# Reading a minibinder's interface with a pterin dehydratase

The target, a putative pterin-4-alpha-carbinolamine dehydratase from the Terrabacteria group: MENLLQENCIPCHGGVSPISEEEIKQYKPQIPDWSIINQENSSYLERCYQLSDFATALVLAQKIGEVAEKQGHHPTLIVEWGKLTVQWWTHAINGLHRNDFIMARKTDQILQEL

The starting minibinder, 91 residues long: SAAARRRRIYRLIYKLLLIAARRARSPENRAKIERAAARFAEAERNDEPVPEDEIELEGPEERSIGFQPDPDGGERGYRAVINLGRRPDDQ

Here is the predicted structure of the unmutated complex.
């Protein structure tokens, strides 16, 4: 099972391992427009969507929020006129988990369906 | 019209605040978020603006939501930062 879109998030607690370099090589090509941002005290996936206006950015943000509730994994959303920034990371491990890649792929699907 | 656009924006903000309320760390924070959601729902029904300073949702950087007017003076909307994620110490 290598298709992120078909996968579901699993509960994540502080004892699980962060995503491995091998997993990143497998999954990153499925979300080519997302950046892996590494900072001193955190790592996250980020994508900025360029959109037509503020209402469109809010529609996308609201749809992402609904999927996040269903999957039990939640993002940071920055909504601006004509732009939505989405960040995925796993608080329990202060870093990246397979769930973050699953949600990034599902986020892209929501945009395609607008 | 500007009023129609404002009502649509308020409805979308309301929906996002309901999601955020379910993620609140305490009953007190949940009540604050629910009151803000109710204010936007009322403003949408009554076709009235919500002043920027009337709605303040405070919290740590990762759990806050705030509104900023368009810095170019536009009538097009706001900037909102909405952190729906959980902190590690919430688990």
């Amino acid at each position: 099972m290598e298709n992120l879109l078909q996968e579901n998030c699993i509960p994540c607690h502080g004892g699980v391992s962060p995503i491995s370099e091998e997993e990143i090589k497998q999954y990153k090509p499925q979300i080519p427009d997302w950046s892996i941002i590494n900072q001193e005290n955190s790592s996250y996936l980020e994508r900025c969507y360029q959109l037509s206006d503020f209402a469109t950015a809010l529609v996308l943000a609201q749809k992402i929020g609904e999927v996040a509730e269903k999957q039990g994994h939640h993002p940071t959303l920055i909504v601006e006129w004509g732009k939505l920034t989405v960040q995925w990371w796993t608080h329990a491990i202060n870093g990246l988990h397979r769930n973050d890649f699953i949600m990034a792929r599902k986020t892209d699907q929501i945009l395609q369906e607008l | 019209s500007a009023a129609a656009r404002r009502r649509r924006i308020y409805r979308l903000i309301y929906k996002l605040l309901l999601i955020a309320a379910r993620r609140a760390r305490s009953p007190e924070n949940r009540a604050k978020i629910e009151r803000a959601a109710a204010r936007f729902a009322e403003a949408e029904r009554n076709d009235e603006p919500v002043p920027e300073d009337e709605i303040e949702l405070e919290g740590p950087e990762e759990r806050s939501i705030g509104f900023q007017p368009d810095p170019d003076g536009g009538e097009r909307g706001y900037r909102a930062v909405i952190n729906l994620g959980r902190r590690p110490d919430d688990q």

The site comprises a target helix (F54 to E69), a strand edge (T76 to E80) and nearby loops. The binder lays its first helix against the target helix and pairs its second strand with that edge. All structures and outcomes here are a model's predictions, plausible but untested by experiment.

Each design makes swaps in the template, the best design so far. Residues belong to the binder unless marked as the target's.

## The helix face and the strand edge

Problem 1. How does the starting design respond to E42->A and G85->P?

Solution. It ranks lower. E42 has no steady target contact, while loop residue G85 forms a backbone hydrogen bond with target P75. The variant cannot be placed reliably, perhaps because proline restricts the backbone and lacks an amide hydrogen.

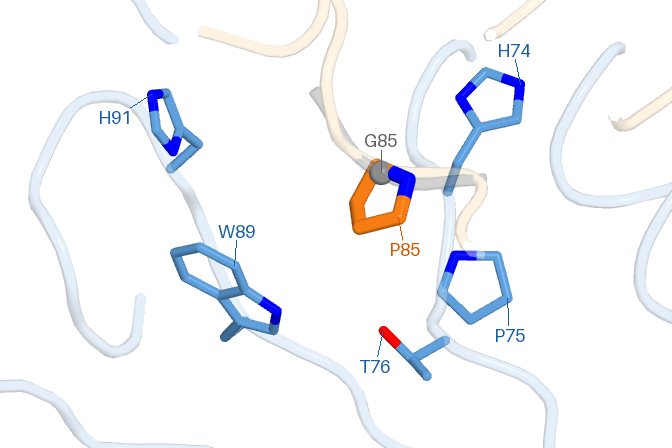
G85->P near target P75, W89 and H91, with the old side chain gray, the new one orange and target residues blue. Only one of the repeated predictions is pictured each time, with dashes for its possible hydrogen bonds; the text goes by what most predictions agree on, which may be fewer bonds.

Problem 2. What do L16->F and E62->R do?

Solution. They are predicted to weaken binding. Helix residue L16 rests against target A61 and Q62, while loop residue E62 has no lasting partner. The new binding mode is uncertain, but phenylalanine may be too bulky between the helices.

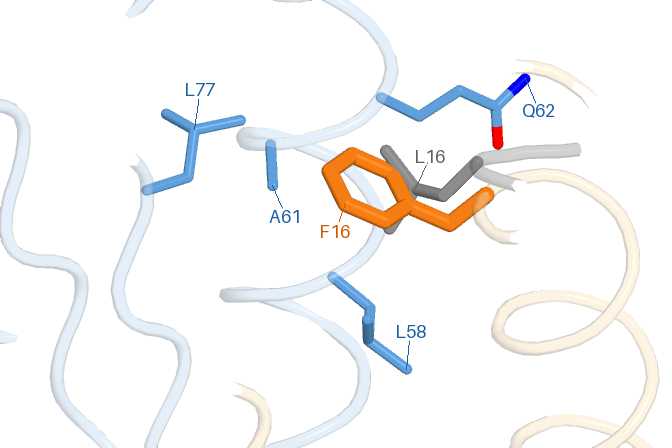
L16->F beside target L58, A61 and Q62.

Problem 3. How do G66->S, Y78->H, R79->K and P88->D fare together?

Solution. This design ranks far higher and becomes the template. H78 keeps tyrosine's contact with target F54, and K79 still touches target E80 but loses the salt bridge. Neither S66 nor D88 steadily meets the target. Elsewhere, R23, F67 and R87 gain packing against target E69, F54 and H91 respectively, while R22 loses its salt bridge to target E69. No single swap can be credited.

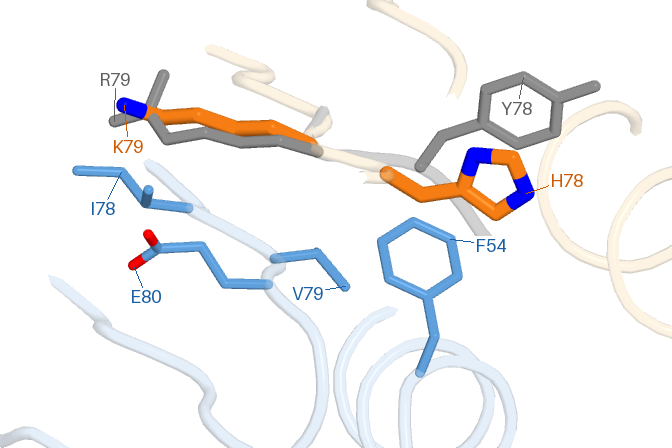
R79->K and Y78->H with target F54 and E80.

Problem 4. What follows from L12->F and I82->K?

Solution. The design is predicted to bind far worse, with no dependable pose. L12 lies against target L58 and V59, and I82 pairs its backbone with target L77. A larger ring could crowd the helices, or lysine could bring charge into nonpolar surroundings.

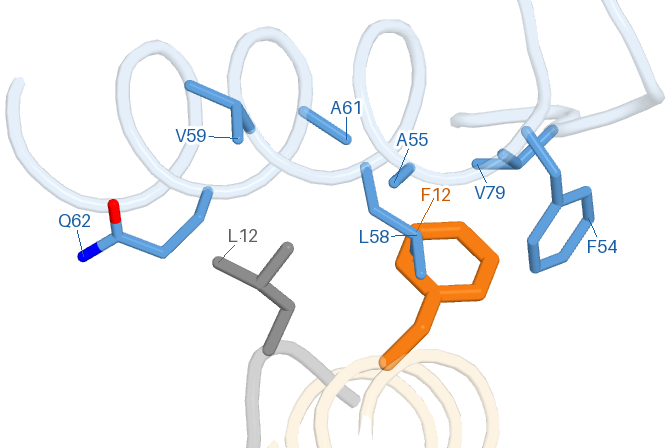
L12->F, laid onto the template's pose, near target L58 and V59.

## The helix contacts and the loops flanking the strand

Problem 5. Where do I19->V and R87->T leave the design?

Solution. It ranks worse. Helix residue I19 touches target G65 and E69, whereas the shorter valine reaches only the latter, which R23 stops touching. T87 preserves the loop's contact with target H91, so thinner helix packing is the likelier cause.

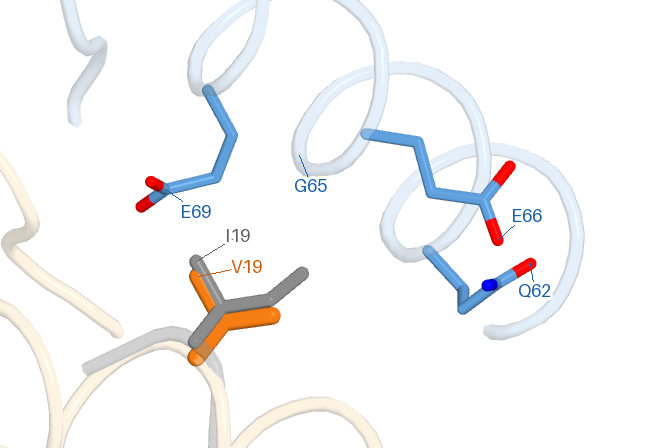
I19->V opposite target G65 and E69.

Problem 6. What is the effect of K79->F with L84->K?

Solution. The pair is computed to be very unfavorable. K79 lies against target E80, while L84 covers target H74 and P75 and hydrogen-bonds to the latter's backbone. No trustworthy pose emerges. Removing a positive charge beside an acid could hurt, as could adding one where leucine packs.

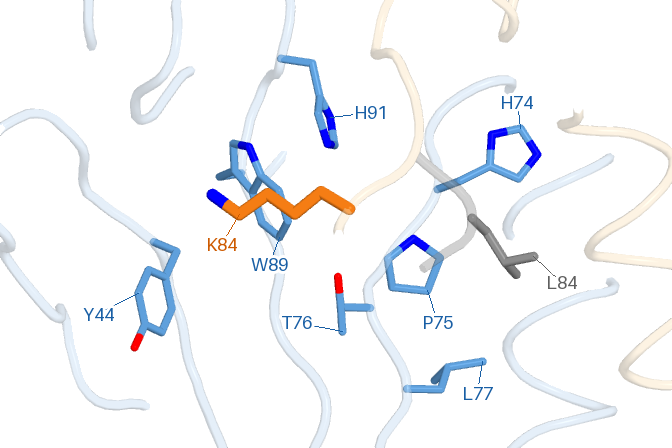
L84->K, overlaid on the template's pose, near target H74, P75 and L77.

Problem 7. How does a design with H78->R and N83->R compare?

Solution. It ranks far lower, and its contacts cannot be assigned reliably. In the template, H78 leans on target F54 and N83 hydrogen-bonds to target T76. Long, charged arginines may be poor substitutes for these compact side chains.

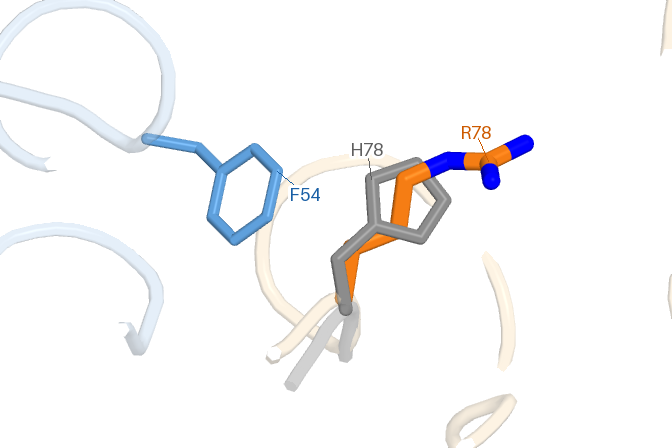
H78->R beside target F54.

Problem 8. What happens with L12->A and G85->N?

Solution. The swaps are predicted to strengthen binding, and both enter the template. A12 retains leucine's contacts with target L58 and V59. Where G85 only grazes the target, N85 makes a backbone hydrogen bond with target P75, lies against target W89 and bonds to its backbone. R22 regains its salt bridge and D88 reaches target A92, although R23, R87 and D90 lose contacts. Asparagine's amide plausibly anchors the loop, but its effect is not isolated.

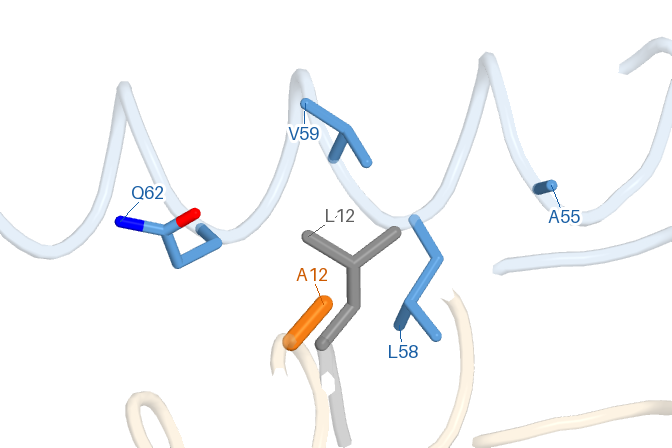
L12->A facing target L58 and V59.

## The paired strand and position 85

Problem 9. What comes of K79->R and N85->P?

Solution. The design ranks far worse and has no convincing placement. Arginine preserves the charge beside target E80, so suspicion falls on proline, which cannot donate hydrogen bonds as N85 can near target P75 and W89.

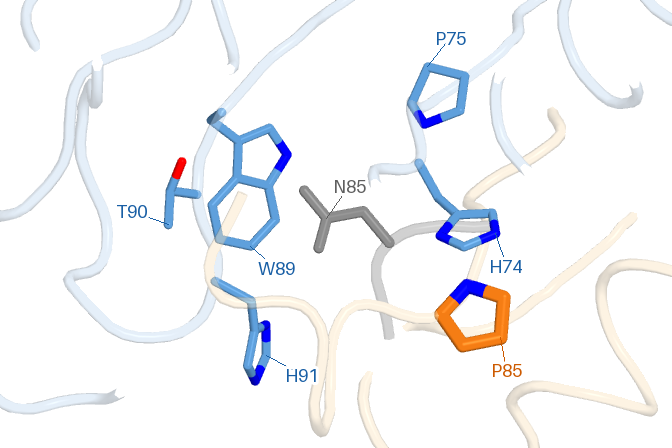
N85->P, superposed on the template's pose, near target P75 and W89.

Problem 10. How about K79->R with N85->S?

Solution. Predicted binding is far weaker. R79 touches target I78 as well as target E80. S85 keeps the backbone bond to target P75 but loses target W89, and L16, N83 and D88 also lose contacts. Serine may be too short to bridge the target's loops.

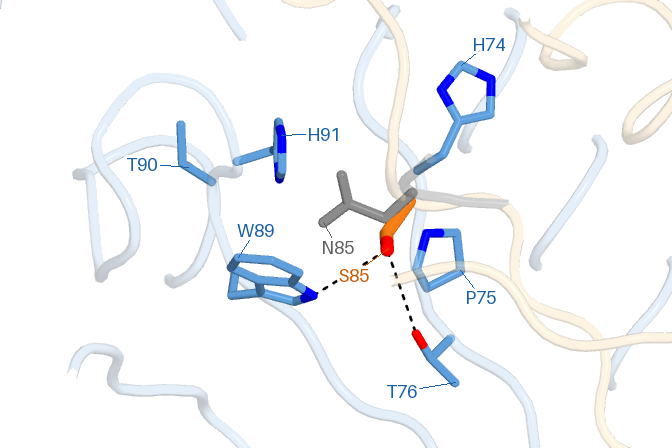
N85->S near target P75, W89 and H91.

Problem 11. How do A80->L and N83->R affect the ranking?

Solution. The design ranks lower. L80 keeps alanine's backbone pairing with target V79 and adds packing there. R83 still touches target T76 but lacks asparagine's hydrogen bond. N85 now bonds to target T76 instead of target W89, so a disturbed polar network may outweigh the added packing.

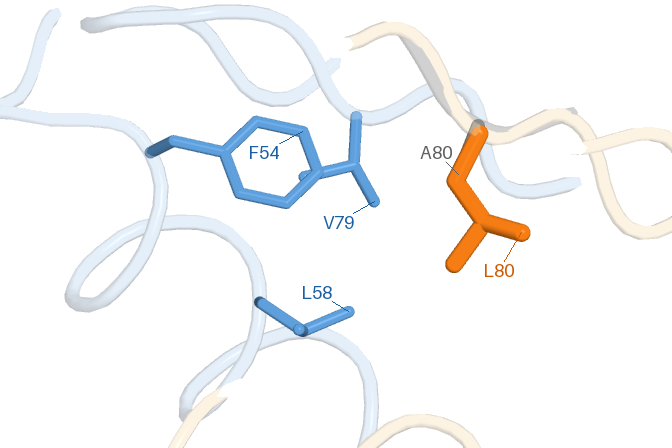
A80->L near target F54, L58 and V79.

Problem 12. What if N83->R is combined with N85->P?

Solution. The combination is computed to be strongly unfavorable, and its pose is unresolved. It removes the asparagines that bond to target T76 and W89. Every design with either swap ranks lower, though neither is tested alone.

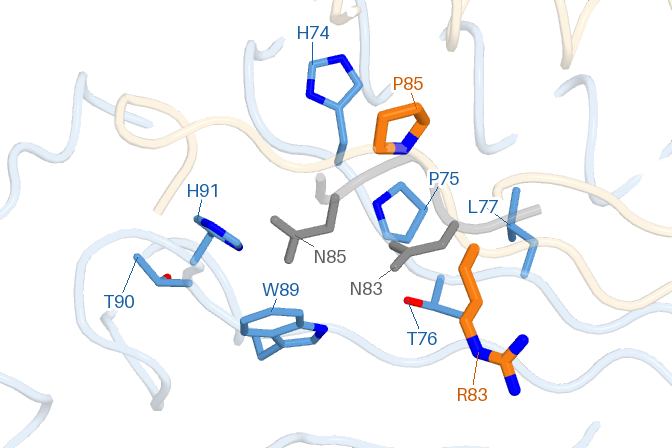
N85->P and N83->R, laid onto the template's pose, near target P75, T76 and W89.

## Along the target helix, from F54 to E69

Problem 13. What do P69->L and K79->R bring?

Solution. The design ranks better and becomes the template. P69 has no steady contact, whereas L69 reaches the ring of target F54, a natural partner for leucine. R79 adds a salt bridge with target E80 that K79 lacks. Either gain may offset the contacts lost by D88 and D89, and E75's approach to the like-charged target D53. R79's presence here further implicates position 85 in designs 9 and 10.

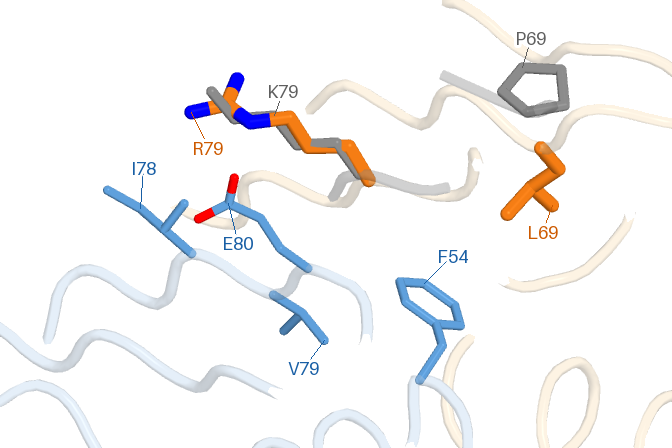
K79->R and P69->L with target F54 and E80.

Problem 14. How do R8->T, I19->H, A80->M and Q91->S fare?

Solution. Together they rank far worse. T8 only brushes target V59, where R8 packs. H19 keeps isoleucine's contacts with target G65 and E69 but loses target E66. M80 preserves the strand pairing, and S91 gives up a marginal contact with target G72. Looser helix packing is a possible cause.

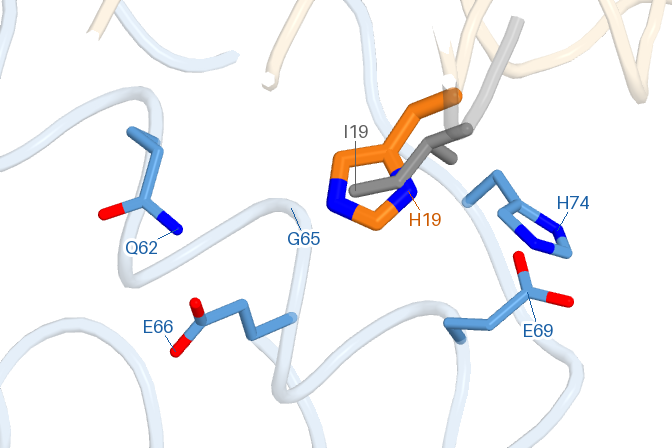
I19->H opposite target G65, E66 and E69.

Problem 15. What results from I19->L and E75->V?

Solution. The design is predicted to bind far worse. L19 loses target E66, and I9 loses target F54. Loop residue V75 removes the like-charge pairing with target D53 and gains target W81, but forfeits E75's hydrogen bonds to the backbone of target F54 and A55. Glutamate may usefully cap the start of that helix, and isoleucine's branching may fit better than leucine's.

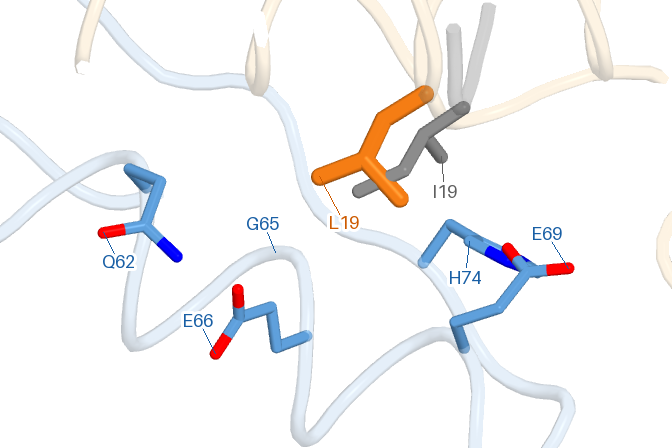
I19->L facing target G65, E66 and E69.

Problem 16. Where does a design with K15->N and R23->S rank?

Solution. It ranks lower. N15 keeps lysine's contact with target Q62 and adds a hydrogen bond. R23 touches and hydrogen-bonds to target H74, whereas S23 merely skims target E69. The lost reach may outweigh that gain and new tail contacts from D89 and D90.

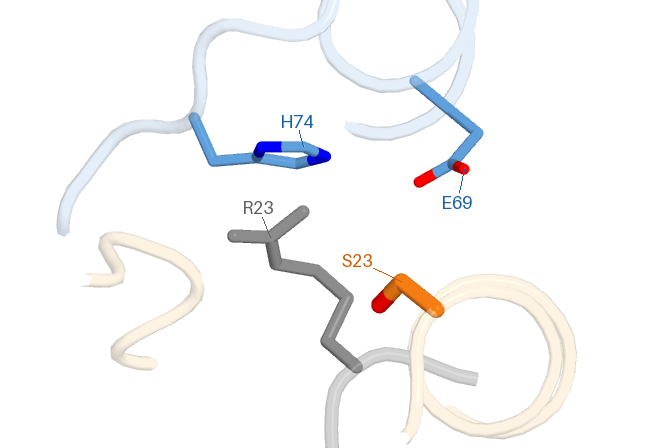
R23->S near target E69 and H74.

## The whole interface

Design 13 is the best overall and ranks far higher than the start: SAAARRRRIYRAIYKLLLIAARRARSPENRAKIERAAARFAEAERNDEPVPEDEIELEGPEERSISFQLDPDGGERGHRAVINLNRRDDDQ

It carries L12->A, G66->S, P69->L, Y78->H, G85->N and P88->D, with position 79 back to arginine.

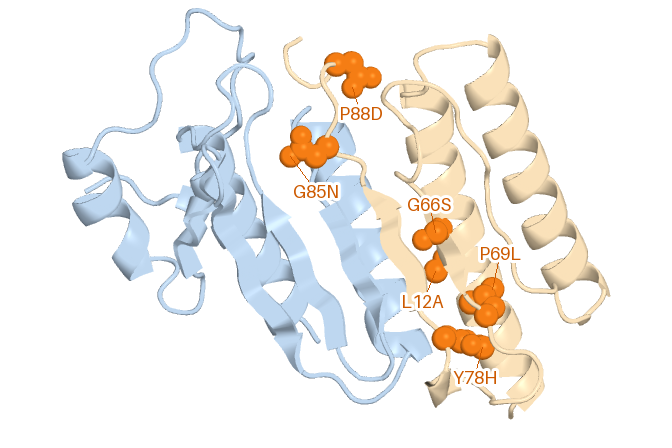
The final complex, with the target pale blue, the binder pale orange and side chains that differ from the start as orange spheres.

The predictions favor a helix with an aliphatic face: I9, A12, I13 and L16 along target F54 to Q62, and isoleucine at 19. Long, basic side chains border it, with R5, R22 and R23 reaching target D53, E69 and H74. Around target F54, they favor packing from L69 and H78 and a hydrogen-bond acceptor at 75.

Along the strand edge, they favor backbone pairing through 80 and 82, a positive residue at 79 beside target E80, nonpolar L84, and asparagines at 83 and 85 for target T76 and W89.

The predictions disfavor designs with aromatic bulk at 12 or 16, valine, leucine or histidine at 19, lysine at 82 or 84, arginine at 78 or 83, and proline or serine at 85. Each of these swaps comes with others, so its individual cost remains an inference.